# Fitting a nanobody to a rhodanese-like protein

How does a binder grip a greasy patch surrounded by charges of both signs? This site on a rhodanese-like domain-containing protein from Nitrososphaerota sets helical leucines and a valine among glutamates, lysines and an aspartate. Covering hydrocarbon is generally favorable, but stripping water from a charge is costly unless a partner replaces it.

Target sequence: MVKTINADELKKNRKNYVLIDVREQEELLGGNIRDSIHLPLGQLIRKARKTEKEEFGPEERHHLFLVLTKQVDVKKSLGKKICMYCSFGYRGSIAADELVKSGIKADIVNLEGGFAAWENHNGNSGTKTY

Starting nanobody: QVQLQESGGGLVQAGGSLRLSCTASGRTSSLKTMGWFRQAPGKEREFVATVIWKGGITDYADSVKGRFTISRDNAKNTVYLQMNSLKPEDTAVYYCAADPDLAGSGEEDYDYWGQGTQVTVSS

Predicted complex (target, then binder):
């Protein structure tokens, strides 16, 4: 069972998460969550599976996964949780499940409702702005 | 406490090859990762390649993948960077870096740094 977080809770706790956008490149034309890592689902799965060597324990797999993304300050990111997102939640759920199946020891969640939910809360709950 | 010494830099024609070496001394048994970074004039230092001892895992910047190979000599606490098909844009000071933990492409992840060796690729 994949754990989830809603957009309101994520916004309140944003700094505690490494946020991974698992959408395809073309989908980013409509925007993305600031400071998220872009790692399409297929690439994410391949990187997670590289950590599945017998000599690596769960904590080392988490560490190595972050290293293999090539998009984070790994030492600053090790204490953070991992949140996946896609457009509506489907691919994000698959991504989170794949990291858990690879034995990566981290708090791994999927953004409930994906980027669509994030945009809706950002427009409604943030500054009503122009 | 670790000291890193680079060697092998120099001048080379485009399309040519160079091999850089970095030897670690001091408390080297604690090291888990060594890697290479480079800095061209007027640019920020950028990741080139890394090797993690456990599992033999290597990784490369996209700009050098397929042309550069990082390798390790366990007996000598030495890493190498074999640079093939060199281009003028590879001109930079190349720095060896090392860390007692798993490290990757972020320069802030590395505790130990060498002095750098100049690589110049002429057209």
């Amino acid at each position: 069972m994949v754990k989830t977080i809603n957009a309101d809770e994520l916004k309140k706790n944003r700094k505690n998460y490494v946020l991974i956008d698992v959408r395809e490149q073309e989908e980013l034309l409509g925007g993305n969550i600031r400071d998220s890592i872009h790692l399409p689902l297929g690439q994410l799965i391949r990187k997670a599976r590289k950590t599945e060597k017998e000599e690596f324990g769960p904590e080392e797999r988490h560490h190595l996964f972050l290293v293999l993304t090539k998009q984070v300050d790994v030492k600053k990111s090790l204490g953070k949780k991992i949140c996946m997102y896609c457009s509506f939640g489907y691919r994000g759920s698959i991504a989170a499940d794949e990291l858990v199946k690879s034995g990566i020891k981290a708090d791994i969640v999927n953004l409930e409702g994906g980027f669509a939910a994030w945009e809706n809360h950002n427009g409604n709950s943030g500054t009503k702005t122009y | 406490q670790v000291q890193l010494q680079e060697s092998g830099g120099g001048l080379v024609q485009a399309g040519g090859s160079l091999r850089l070496s970095c030897t670690a001394s001091g408390r080297t048994s604690s090291l888990k990762t060594m890697g290479w970074f480079r800095q061209a004039p007027g640019k920020e230092r950028e990741f080139v390649a890394t090797v993690i001892w456990k599992g033999g895992i290597t990784d490369y910047a996209d700009s050098v993948k397929g042309r550069f190979t990082i390798s390790r000599d366990n007996a000598k606490n030495t890493v190498y960077l074999q640079m093939n098909s060199l281009k003028p844009e590879d001109t930079a000071v190349y720095y060896c870096a090392a860390d007692p933990d798993l490290a990757g492409s972020g320069e802030e992840d590395y505790d130990y740094w060498g002095q750098g060796t100049q690589v110049t690729v002429s057209s």

All structures and shifts in binding here are computer predictions, with nothing measured at the bench. Residues are numbered sequentially along each chain, without an antibody scheme, and every change is made in the binder.

## 1. Y110→N

Y110 in CDR3 has no lasting contact with the target, so does Y110→N matter? The change is expected to reduce affinity, and no reliable complex emerges. Contacts do not explain this, though the ring may support the loop's shape.

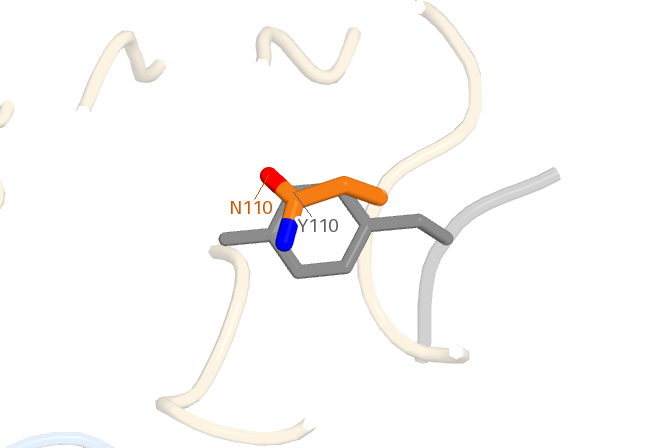
Y110→N, with the old side chain gray and the new orange; target residues, blue in other close-ups, are too distant to appear. The close-ups each come from a single predicted structure, whose polar contacts are dashed; the text follows the consensus of the predictions, so the two can differ.

## 2. L102→Y

L102 in CDR3 rests against target H63 and hydrogen-bonds to it through its own backbone. What does L102→Y do? Predicted affinity stays about the same, so leucine remains. Tyrosine keeps those contacts, hydrogen-bonds to target E60 and reaches L64, where binder I52 replaces I57. Burying polar groups may offset the added contact.

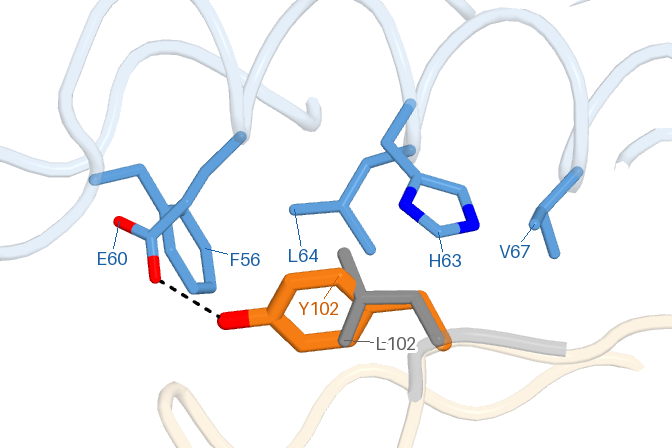
L102→Y beside target E60, H63 and L64.

## 3. K54→R + A103→S

K54 in CDR2 forms a salt bridge with target E60, lies against E55 and F56, and hydrogen-bonds to the E55 backbone. Binder A103 grazes target V67. How does K54→R + A103→S fare? By the model, this variant is less likely to bind. Both new residues preserve the old contacts, leaving the cause unclear, although binder K65 now approaches target K70 and may repel it.

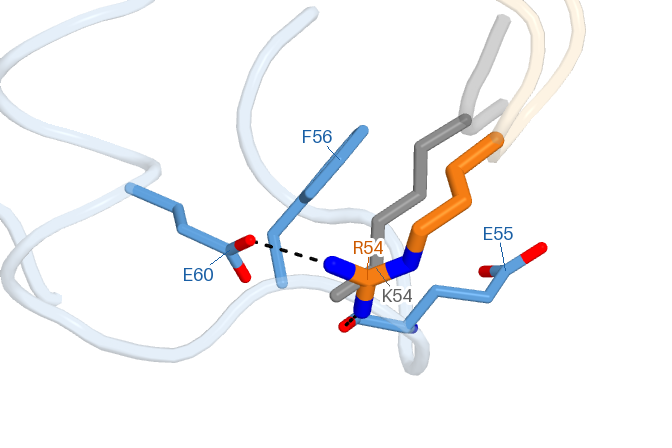
K54→R beside target E55, F56 and E60.

## 4. D101→F

D101 in CDR3 leans on target H63. What happens with the aromatic ring of D101→F? Affinity is expected to fall sharply, and the binder cannot be placed with confidence. A large, rigid ring probably fits poorly here.

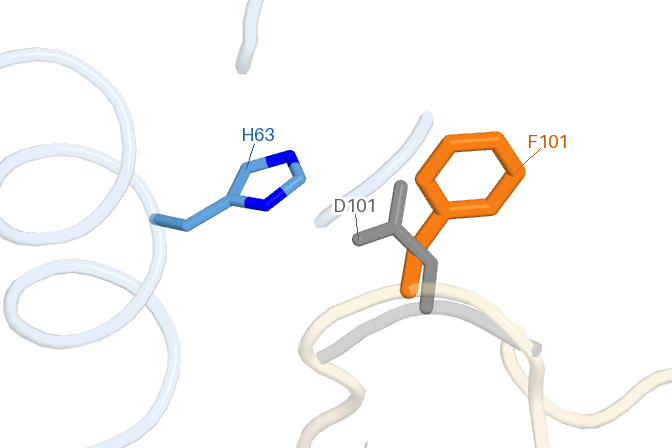
D101→F beside target H63.

## 5. I52→W

I52 in CDR2 only brushes target L64 and V67. What does the longer reach of I52→W bring? The model makes binding less likely and settles on no clear arrangement. Tryptophan suits these hydrophobic neighbors chemically, but may be too big for the gap.

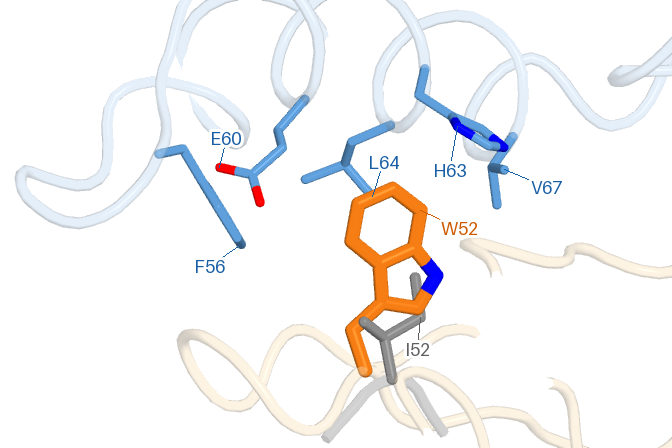
I52→W near target F56, L64 and V67.

## 6. G55→H

G55 in CDR2 lightly touches target K53, E55 and F56. What if G55→H gives it a side chain? A large loss of affinity is predicted, with no dependable complex. The ring may crowd the target loop or strain the binder's turn.

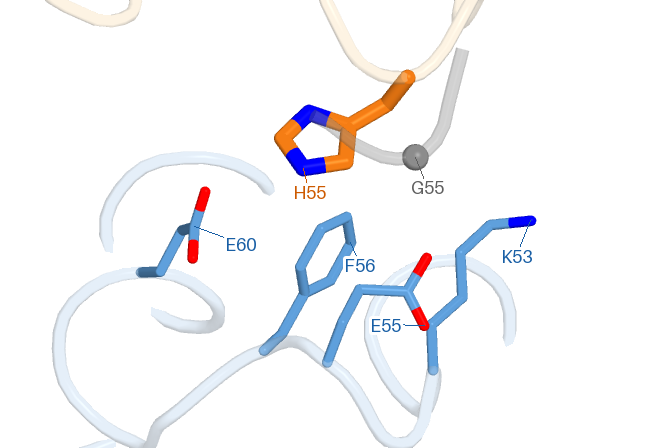
G55→H near target K53, E55 and F56.

## 7. G106→R

G106 in CDR3 has no consistent target partner. Does the positive charge of G106→R make a difference? The variant is about as likely to bind, by the model, and is not kept. Arginine meets target V72 and D73 and hydrogen-bonds to the V72 backbone, while binder E108 no longer sits near the like-charged D73. Immobilizing a flexible side chain may cancel these gains.

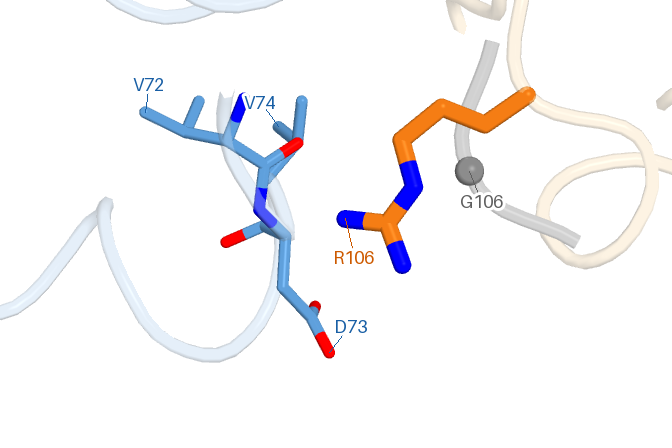
G106→R beside target V72, D73 and V74.

## 8. K54→F + D111→M

Binder K54 pairs with target E60, and binder D111 with target K75. What follows when K54→F + D111→M makes both hydrophobic? The pair is expected to reduce affinity greatly, and no trustworthy complex results. Losing two salt bridges is a plausible cause, but their shares cannot be separated.

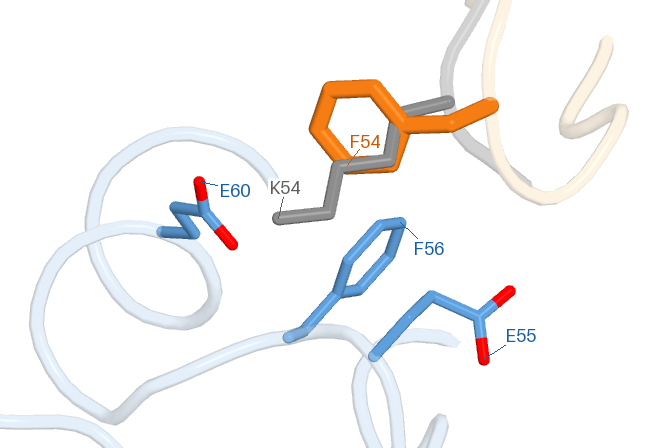
K54→F beside target E55, F56 and E60.

## 9. D59→L + L102→Y

D59 in CDR2 forms a salt bridge with target K70, while binder L102 sits on target H63. Where does D59→L + L102→Y lead? It is expected to enhance affinity and replaces the starting nanobody as the best design so far.

L59 lies against target V67 and K70, and Y102 again engages target E60, H63 and L64. Since tyrosine alone made little difference, L59 appears to contribute, perhaps in cooperation with it. Lysine has a long hydrocarbon stem, which leucine may cover along with the neighboring valine.

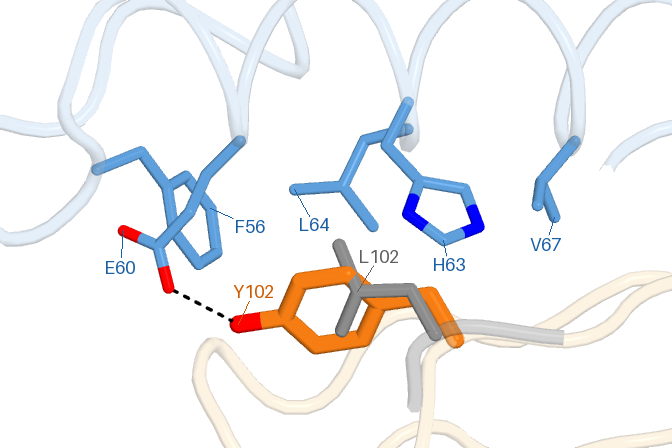
L102→Y among target E60, H63, L64 and V67.

## 10. G55→E + A103→T

The backbone of binder G55 now hydrogen-bonds to target K53 and E55, and binder A103 still grazes target V67. What comes of G55→E + A103→T? Binding becomes far less likely by the model, which finds no convincing placement. Target E55 could repel the new glutamate, or threonine could crowd CDR3.

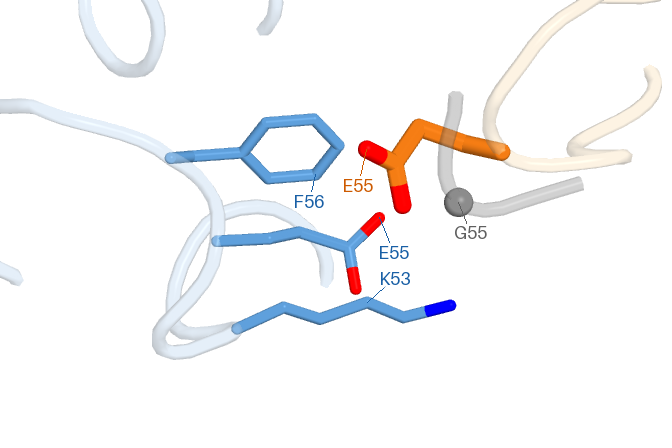
G55→E, laid onto the earlier design's pose, near target K53, E55 and F56.

## 11. Y102→N + A103→L

Binder Y102 spans target E60, H63 and L64, while A103 just reaches target V67. What if Y102→N + A103→L moves the bulk along by one position? Expected affinity drops steeply, and the arrangement becomes uncertain. Asparagine is probably too short to replace the ring, and leucine may impose its own cost.

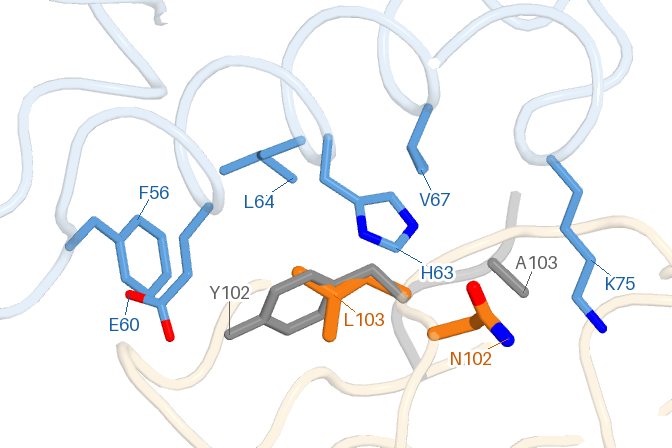
Y102→N + A103→L near target E60, H63, L64 and V67.

## 12. G106→R + D109→K

Binder G106 skims target Q71 and V72, and binder D109 nestles against target V74 and K75, hydrogen-bonding to their backbone. How does G106→R + D109→K play out? The model finds this variant much less likely to bind and gives no reliable complex. Arginine was tolerated earlier, so suspicion falls on the charge reversal beside target K75, though that change is not tested alone.

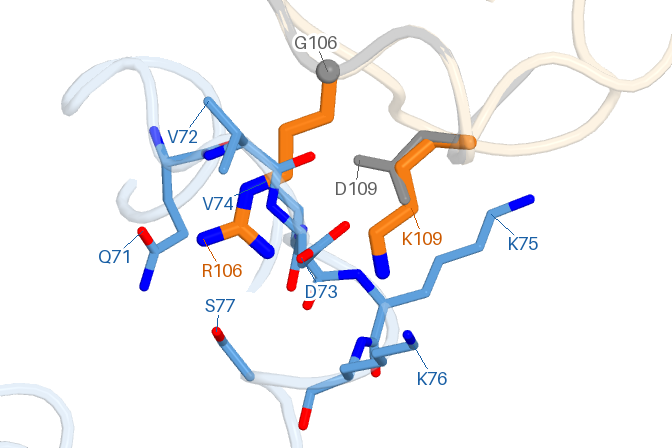
G106→R + D109→K, laid onto the earlier design's pose, along target Q71 to S77.

## 13. L59→G + D99→E

Binder L59 covers target V67 and K70, and D99 in CDR3 pairs with target K75. What is the effect of L59→G + D99→E? It is expected to reduce affinity severely. E99 keeps the salt bridge, but G59 loses touch with the target. Binder G55, S105 and E108 also lose contacts with target E55, K70 and K76, respectively. The missing leucine seems the likelier cause, although the longer acid could displace CDR3.

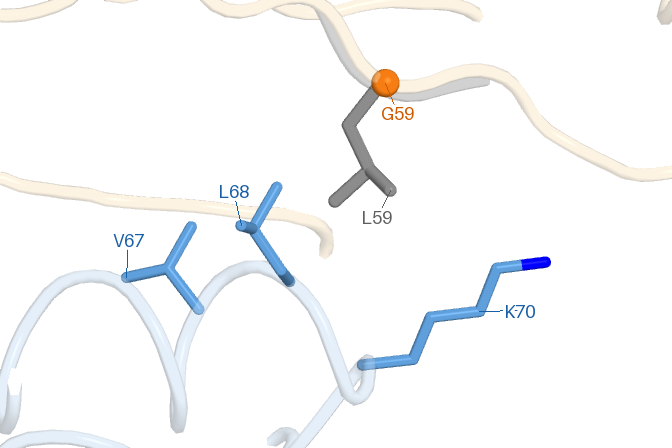
L59→G beside target V67, L68 and K70.

## 14. A103→L

Binder A103 makes only glancing contact with target V67. What does A103→L do alone? Predicted affinity falls. Leucine merely brushes target V67 and K75, while binder D99 loses its salt bridge, S105 its hydrogen bond to target K70, and I57 its contact with target L64. The extra bulk seems to disturb the surrounding fit.

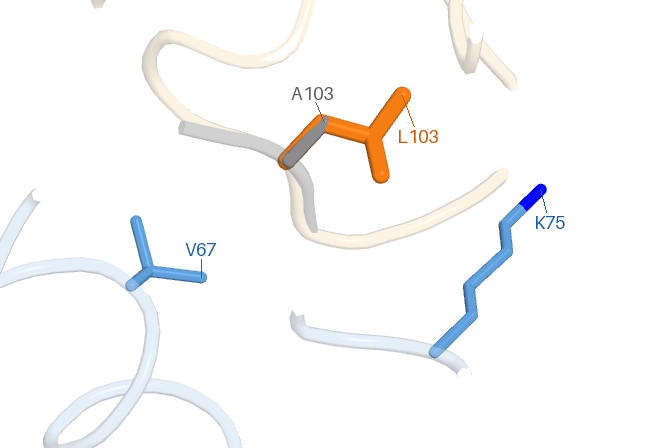
A103→L near target V67 and K75.

## 15. G55→A + S105→V

Binder G55 bonds through its backbone to target K53 and E55, while S105 in CDR3 touches target K70 and hydrogen-bonds to its backbone. What should we expect from G55→A + S105→V? This variant is more likely to bind, by the model, and becomes the best design so far.

A55 keeps the bond to target K53 and settles against F56 and L64, and V105 stays on target K70 without the hydrogen bond. Binder K32 gains a salt bridge to target E60, I57 shifts from target F56 and L64 to L68, and K54 loses its bond to target E55. A methyl group may fit where histidine and glutamate could not, but either change could supply the gain.

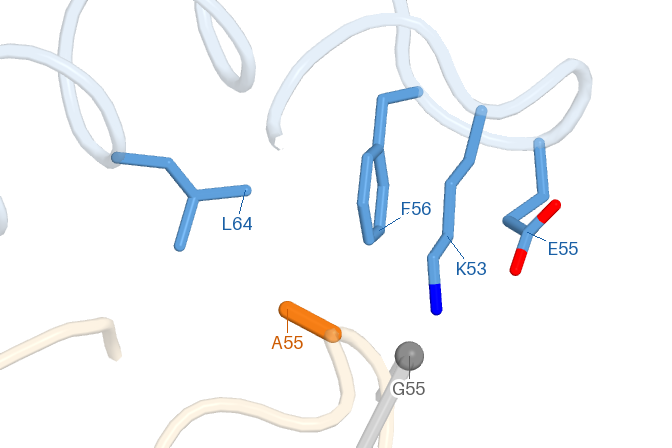
G55→A among target K53, E55, F56 and L64.

## 16. D101→Y + Y102→L

Binder D101 touches target H63, and Y102 touches target E60, H63 and L64. What if D101→Y + Y102→L relocates the ring? Affinity is expected to be greatly reduced. Y101 scarcely meets target H63, and L102 keeps H63 and L64 but loses E60. Binder I52 and A55 both leave target L64, and A55 loses its bond to target K53. As with phenylalanine, a ring at 101 may be the trouble, though losing Y102 could also count.

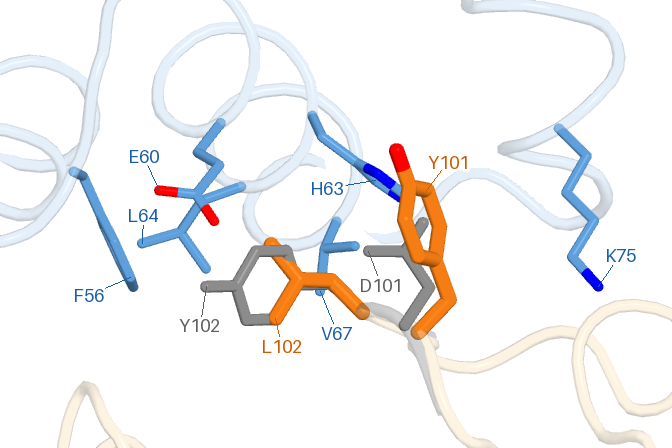
D101→Y + Y102→L near target E60, H63, L64 and K75.

## 17. D101→T

With binder D101 still against target H63, how does D101→T compare? It is expected to enhance affinity and is carried forward. Threonine only grazes target H63 and K75. Binder Y60 loses its backbone hydrogen bond to target K70, and binder K65 approaches that like charge, so contacts do not explain the gain. Perhaps a small neutral residue sheds water more cheaply than aspartate while avoiding the bulk of a ring.

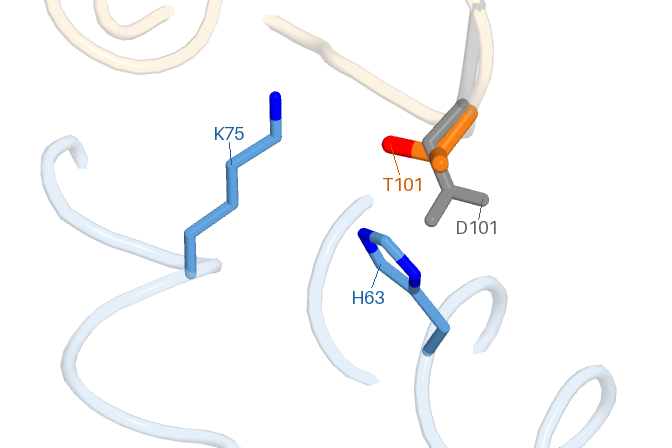
D101→T near target H63 and K75.

## What this target wants

The best design overall carries G55→A + D59→L + D101→T + L102→Y + S105→V. By the model, it is far more likely to bind than the starting nanobody, and its interface is confidently predicted.

Final sequence: QVQLQESGGGLVQAGGSLRLSCTASGRTSSLKTMGWFRQAPGKEREFVATVIWKAGITLYADSVKGRFTISRDNAKNTVYLQMNSLKPEDTAVYYCAADPTYAGVGEEDYDYWGQGTQVTVSS

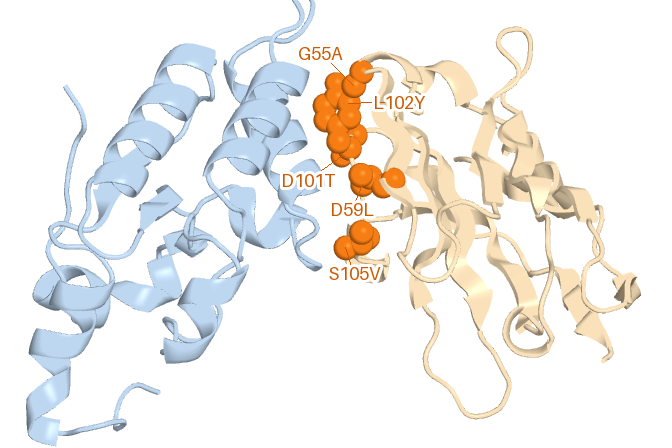
The whole final complex, with the target pale blue, the binder pale orange and the changed side chains as orange spheres.

The predictions favor modest hydrophobic side chains: binder I52, A55 and I57 over target F56, L64 and L68, and binder V105 against target K70 and V72. They also favor leucine at binder position 59 together with tyrosine at 102, whose ring and hydroxyl span target E60, H63 and L64.

Around this center, they favor complementary charges. Binder K32 pairs with target E60, while binder D99 and D111 pair with target K75 and D109 holds the adjoining target backbone.

Binder position 101 fares best with a small neutral threonine, and 103 with alanine. The predictions argue against rings at 52, 55 and 101, added bulk at 103, and swapping Y110 for asparagine. Less directly, since the evidence comes from paired changes, they also discourage removing the charges of K54 and D111 or reversing that of D109.